# Fitting a minibinder to the cleft of 5-MMP

A metalloproteinase cleft poses an awkward chemical problem. Histidines and a glutamate cluster beside exposed backbone and greasy patches, so a binder has to satisfy polar and nonpolar neighbours at close quarters. Our target is metalloendoproteinase 5-MMP from Arabidopsis thaliana.

Target sequence: YSFFPGKPRWPKRKRDLTYAFAPQNNLTDEVKRVFSRAFTRWAEVTPLNFTRSESILRADIVIGFFSGEHGDGEPFDGAMGTLAHASSPPTGMLHLDGDEDWLISNGEISRRILPVTTVVDLESVAVHEIGHLLGLGHSSVEDAIMFPAISGGDRKVELAKDDIEGIQHLYGGNPNGDGGGSKPSRESQSTGGDS

The starting minibinder, 94 residues long: MSEKESGIEIELAKPNGKELLMVTVFWNPRRVPLRQFRRFLRLFREEFPGKVSEKYIDIVMGKDGYSSSSFVVRDVSEEEIREKAREIYERVKR

Folding the sequences together gives this model.
């Protein structure tokens, strides 16, 4: 696992984060559930909780789908270009390419053997981008969520050990969980690197 | 290092058990506008046709420091990556 320079994170005492969707997309409940599941995967291994808010102005994290120009001066360049723009903590911005052929599923089974290389699994990207919103950089561990590549039609939504170690290094384990036991000093001494 | 003076910083790592190279580009948005970085990304793909993963390419924006993006590249040496990245940066900063 890795961190961004300066190792930015949400403040230790801020355990309850809110997220909202930008209103211009009129997103379906299925899409919103994808993000709910993605946040839950990170919540399960940390002391963080995530609550959906209807208020963009008060939300910690704002998620939107955009086509072309979308206010950051960097337009999306179509289905195979940049899939997302995320911020490191504490900005809380996630912009996804609205022109991408997103695959939306209920998360049950991706039994698609179909060679559809142009579709991208939304939940897989959501889990990955939330890692950035929480302070994780990319990982060189190929099975990690934070590895910077996924093949079209593939689905990767389960945190690998590398992802769990990285996020717990920033925030600690889930106090209501199995006690996921990582005990490096919380935020001060991470060199990253050795898992 | 010269990347700091240029406003772009390159970090390389090898994924386990693969002939892959993970390239992470950090840039200072105060010195390198996002449009120049987007040109950098496009030209980088053109230098290594068929060797750069196009999925999950994202841009992560830092509030007070570097922004970054990562790539996975196949069958290219670390030396060649660093050399081409420097050449492409010089081309896009004009």
């Amino acid at each position: 696992y890795s961190f961004f320079p300066g190792k930015p994170r949400w403040p230790k005492r801020k355990r309850d984060l809110t997220y909202a969707f930008a209103p211009q997309n009129n997103l379906t409940d299925e899409v919103k559930r994808v993000f709910s599941r993605a946040f839950t995967r990170w919540a399960e291994v940390t002391p963080l909780n995530f609550t959906r808010s209807e208020s963009i102005l008060r939300a910690d994290i704002v998620i939107g789908f955009f086509s072309g120009e979308h206010g950051d001066g960097e337009p999306f360049d179509g289905a195979m270009g940049t899939l997302a723009h995320a911020s490191s903590p504490p900005t809380g911005m996630l912009h996804l390419d609205g022109d991408e052929d997103w695959l939306i599923s209920n998360g049950e089974i991706s039994r698609r053997i179909l060679p559809v290389t142009t579709v991208v699994d939304l939940e897989s990207v959501a889990v990955h981008e939330i890692g950035h919103l929480l302070g994780l950089g990319h990982s060189s561990v190929e099975d990690a969520i934070m590895f910077p590549a996924i093949s079209g039609g593939d689905r990767k939504v389960e945190l690998a050990k590398d992802d769990i170690e990285g996020i717990q290094h920033l925030y600690g384990g889930n106090p209501n969980g199995d006690g996921g036991g990582s005990k490096p000093s919380r935020e001060s001494q991470s060199t990253g690197g050795d898992s | 290092m010269s990347e700091k003076e240029s406003g772009i910083e390159i970090e390389l790592a090898k994924p386990n058990g693969k002939e892959l190279l993970m390239v992470t580009v950090f840039w200072n948005p105060r010195r390198v506008p996002l449009r120049q970085f987007r040109r950098f990304l496009r030209l980088f793909r053109e230098e290594f046709p068929g060797k750069v993963s196009e999925k999950y390419i994202d841009i992560v924006m830092g509030k007070d420091g570097y922004s970054s993006s990562s790539f996975v590249v196949r069958d290219v040496s670390e030396e060649e990556i660093r050399e081409k990245a420097r050449e492409i940066y010089e081309r896009v900063k004009r």

All structures and binding outcomes here are computed, not measured.

In the starting model, the binder's third strand pairs with the target backbone at A84, A86 and S88, while binder D58 hydrogen-bonds to target H128, H132 and H138. Each round makes substitutions in the current lead, the best binder so far.

## The third strand and its neighbours

Do Y56->E, M61->L and S70->N strengthen the binder's hold? No, predicted binding gets far weaker, and no reliable pose emerges. In the lead, binder Y56 lies against target L83, V125, A149 and I150, while binder S70 hydrogen-bonds to target H138. A charge in that greasy patch could be costly, though the substitutions cannot be separated.

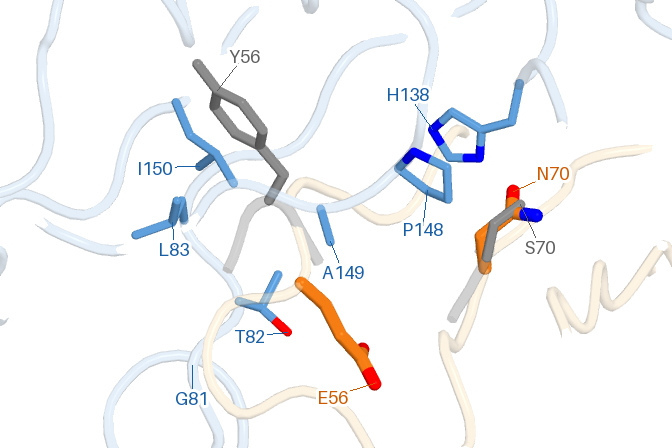
Y56->E and S70->N near target L83, H138 and I150, with old side chains gray, new ones orange and target residues blue. Only one of the repeated predictions is pictured each time, with dashes for its possible hydrogen bonds; the description keeps to bonds found in a majority of the models.

True or false: K18->A with M22->Y would outperform the current lead. False, it is predicted to underperform badly, with an uncertain placement. Alanine cannot keep binder K18's salt bridge to target E142, and tyrosine may be too bulky where binder M22 fits against target H138, S139, S140 and P148.

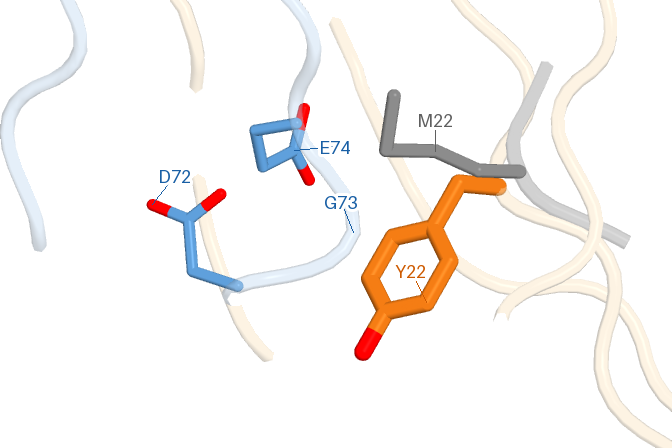
M22->Y near target D72, G73 and E74, with the old binder overlaid on the new pose.

True or false: K55->F, I59->A and M61->F make a weaker binder. True, it is predicted to be weaker. Binder F55 trades a hydrogen bond for packing against target L83, T118 and V120, and binder F61 still meets target H85 and M93. Binder A59 keeps its backbone pairing but loses target T82, which may outweigh the gains.

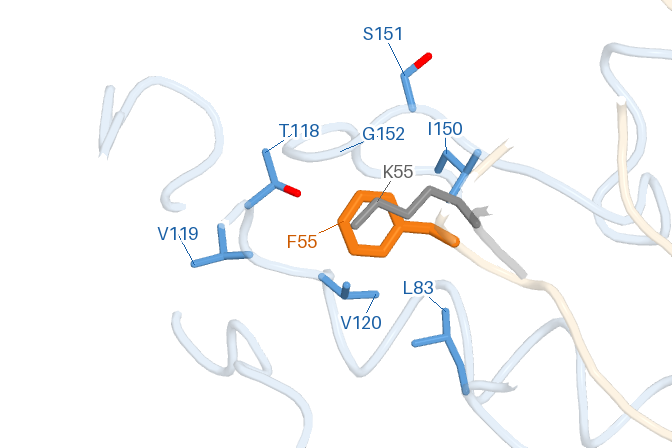
K55->F beside target L83, T118, V120 and G152.

Is the variant with P15->Y, Y56->I and I59->Y predicted to be an improvement? No, it is roughly equal. Binder Y15 gains a hydrogen bond to the backbone of target E142, but binder K18 loses its salt bridge. Binder I56 gives up target L83 and V125, and binder Y59 stops pairing with target A84. Gains and losses plausibly cancel.

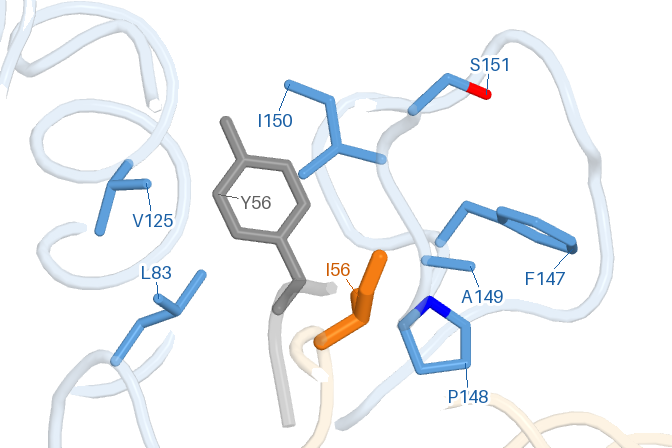
Y56->I beside target P148, A149 and I150.

Do M22->H, K55->R and Y56->Q give the target a stronger partner? No, a far weaker one is predicted, with no dependable pose. Binder M22, on the second strand, and Y56, in a loop, both supply packing in the lead, which more polar replacements may reproduce poorly.

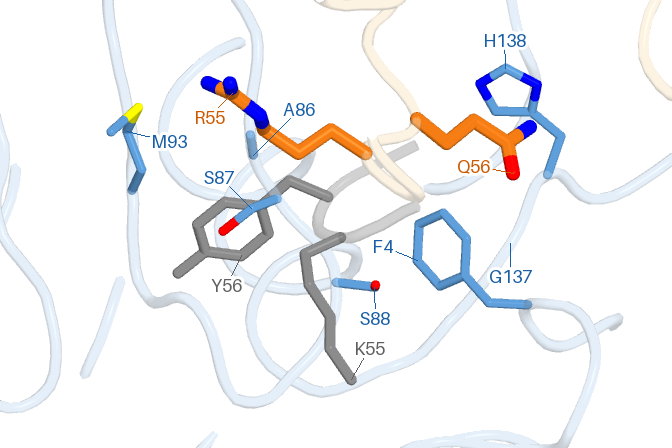
Y56->Q and K55->R near target F4, S87 and H138, with the old binder overlaid on the new pose.

Do L34->N, I57->L and S70->Y tighten the grip? No, predicted binding falls sharply, and the model cannot place the binder with confidence. In the lead, binder L34 touches target E74 and binder I57 pairs with target L83. Binder S70, on the fourth strand, sits against target H138 and P148, where tyrosine may not fit.

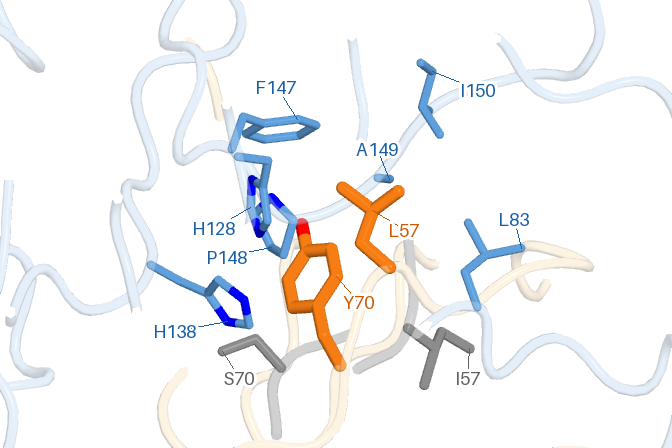
I57->L and S70->Y near target L83, H138 and P148.

True or false: M22->H, K55->R and M61->F would beat the current lead. False, the prediction is far worse and the pose unresolved. This time binder Y56 is intact, so suspicion falls on the recurring pair at 22 and 55, perhaps through lost methionine packing.

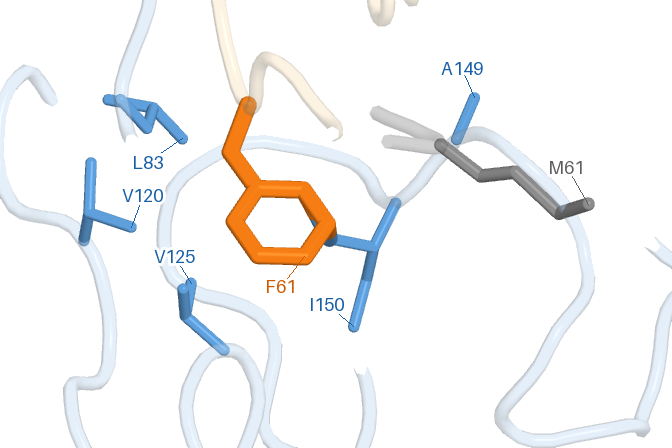
M61->F near target L83, V120 and I150, with the old binder overlaid on the new pose.

## The helix and flanking loops

True or false: P15->V, R38->Y and K55->F weaken the binder. False, predicted binding becomes far stronger, and this is the new lead. On the binder's helix, Y38 gives up a salt bridge to target D77 but adds packing on target T82 and a hydrogen bond to H85. Binder F55 lies across target V120, I150, S151 and G152, and binder V15 touches target E142 as well as F147. Broader packing probably helps, though no single substitution can claim the gain.

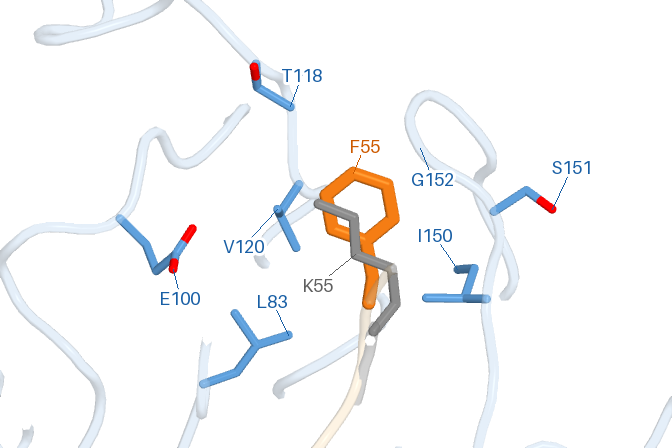
K55->F beside target V120, I150, S151 and G152.

Is F55->Y with D58->L predicted to improve on this lead? No, it is a long step backward. Binder Y55 adds hydrogen bonds to the backbone of target T117 and T118, but the pose shifts, and binder L58 cannot make aspartate's bonds to the target histidines. Losing that polar anchor is the likelier cause.

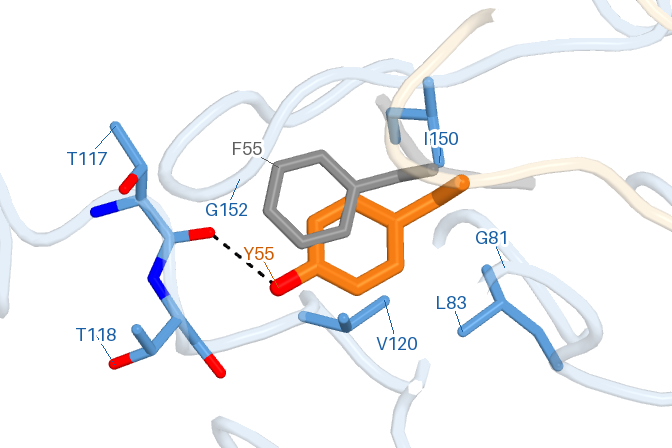
F55->Y beside target T117, T118 and V120.

Do Y38->R, Y56->E and S70->N make a stronger partner? No, the computed partner is far weaker, with no trustworthy pose. The substitutions remove the tyrosine that bonds to target H85 and repeat a pair from the first round, again putting a charge at a position that faced nonpolar surface.

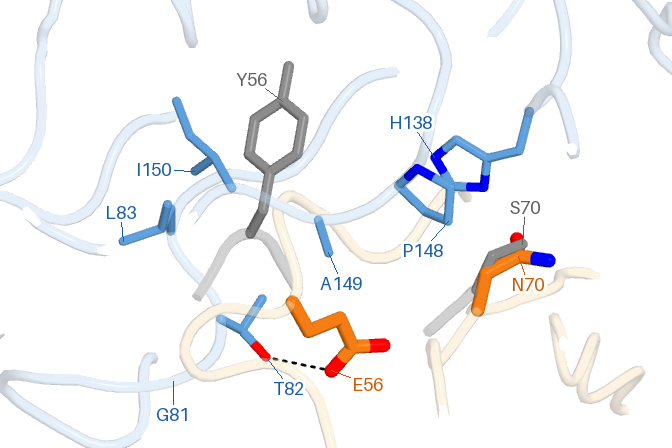
Y56->E and S70->N near target L83, H138 and P148.

Do V15->T and Y38->H strengthen the hold? No, predicted binding stays roughly where it was. Binder H38 moves to target H70, and binder F55 loses some packing. Meanwhile binder T15, N16 and G17 gain hydrogen bonds to target E142, which may compensate. The lead keeps V15 and Y38.

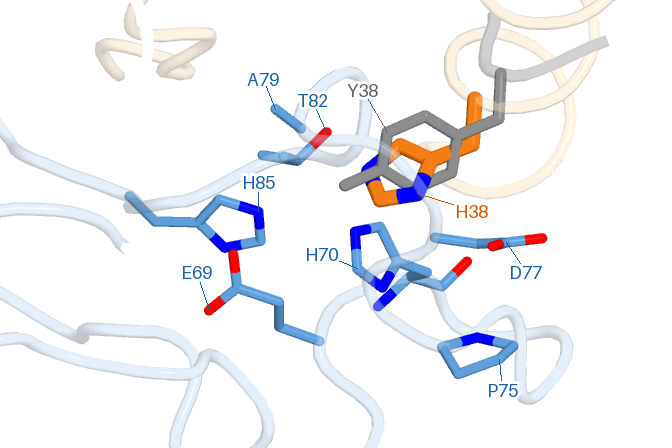
Y38->H among target H70, D77, T82 and H85.

## Along the cleft

True or false: K18->R, Y56->P and M61->A would outperform the current lead. False, the two are predicted to tie. Binder R18 loses the salt bridge, but binder P56 retains most of tyrosine's packing, and binder A61 still pairs with target A86 and S88. At 61, the backbone may matter more than the side chain.

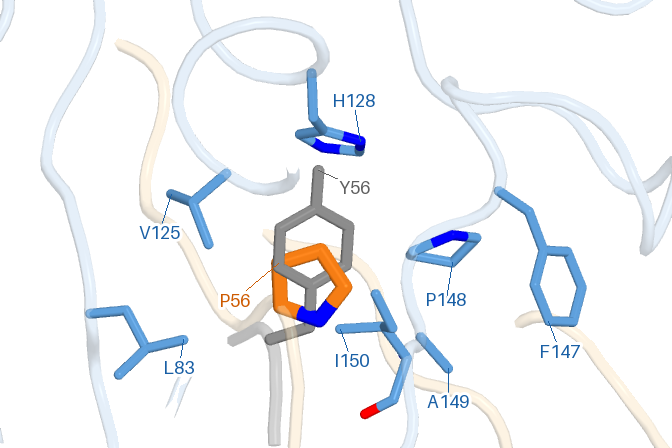
Y56->P beside target H128, P148, A149 and I150.

True or false: R45->Y, Y56->L and D58->H weaken binding. True, it is predicted to be far weaker, and no convincing pose appears. In the lead, binder R45 rests on target M80 and binder D58 sits among the target histidines. A larger, mostly neutral ring is probably a poor stand-in for that carboxylate.

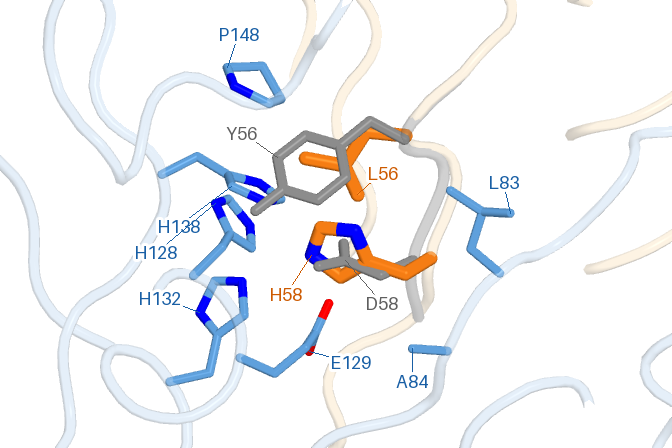
Y56->L and D58->H near target H128, E129, H132 and H138.

Do M22->H, I59->L and S68->R offer the target a stronger partner? No, a far weaker one is expected, and its position is uncertain. Besides replacing M22 again, this reshapes binder I59, which lies against target T82 and H85, and adds a long charged side chain where binder S68 only grazes target F4. Any of these could contribute.

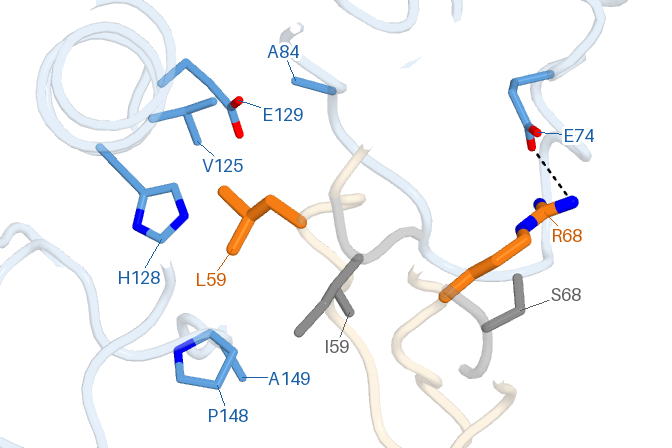
I59->L and S68->R near target A84, H128 and E129, with the old binder overlaid on the new pose.

Are A13->N, Y38->T and Y56->I predicted to be an improvement? No, they are a large step backward. Binder position 13 just brushes target S140 either way. Binder T38, apparently too short, loses tyrosine's hydrogen bonds, while binder I56 swaps its packing for a backbone bond to target L83.

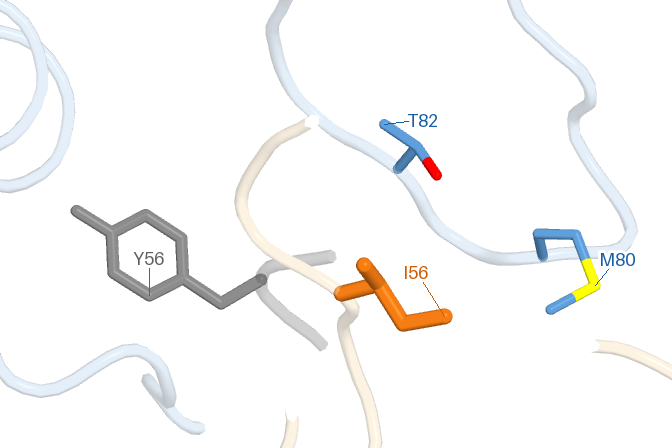
Y56->I near target M80 and T82, with the old binder overlaid on the new pose.

## The ends of the third strand

Do Q36->K, M61->E and G62->L strengthen the hold? Yes, predicted binding improves, and the variant becomes the lead. Binder K36 makes no lasting contact, and binder E61 keeps the backbone pairing without methionine's packing. Binder L62 now reaches target F4. That nonpolar contact is a plausible source of the gain, even as binder F55 and Y56 shed some packing.

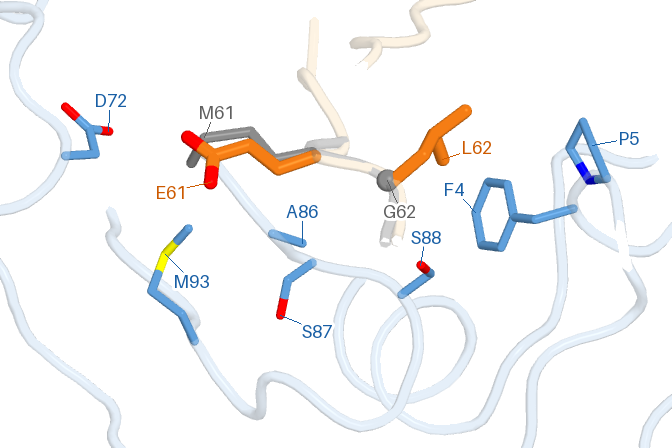
M61->E and G62->L near target F4, A86 and S88.

True or false: Y56->L with K63->P would outperform the current lead. True, though the predicted gain is slight, and both are kept. Binder L56 exchanges packing on target L83 and V120 for contact with T82 and a backbone bond to L83. Binder P63 loses a hydrogen bond to target S88 but settles against target P8, while binder E61 adds a bond to that serine. These nearly even trades may explain the small margin.

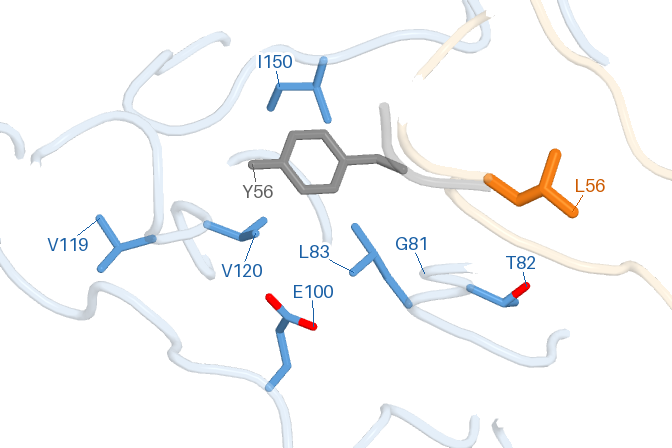
Y56->L beside target T82, L83 and V120.

## What this target wants

That last variant is the best overall, predicted to bind far better than the start. It carries P15->V, Q36->K, R38->Y, K55->F, Y56->L, M61->E, G62->L and K63->P.

Final sequence: MSEKESGIEIELAKVNGKELLMVTVFWNPRRVPLRKFYRFLRLFREEFPGKVSEFLIDIVELPDGYSSSSFVVRDVSEEEIREKAREIYERVKR

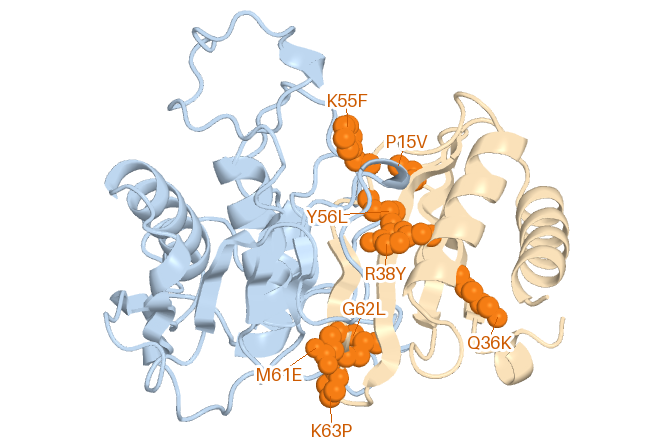
The final complex, with the target pale blue, the binder pale orange and side chains that differ from the start as orange spheres.

The predictions favor a binder whose residues 56 to 61 pair with the target backbone, with aspartate at 58 facing the histidines and isoleucines at 57 and 59 packing on either side. They also favor flexible methionine at binder 22 and small, polar serine at 70, both against target H138 and P148.

Around that core, the models favor packing: binder Y38 against target M80 with a hydrogen bond to T82, binder V15 on target F147, and binder L62 and P63 on target F4 and P8. Binder F55 arrives with the largest gain but is not among the final contacts, and position 61 accepts quite different side chains.

The predictions argue against replacing binder D58, M22 or S70, putting glutamate or glutamine at 56, or shrinking 38 to threonine. Because every round combines substitutions, each of these preferences remains an inference.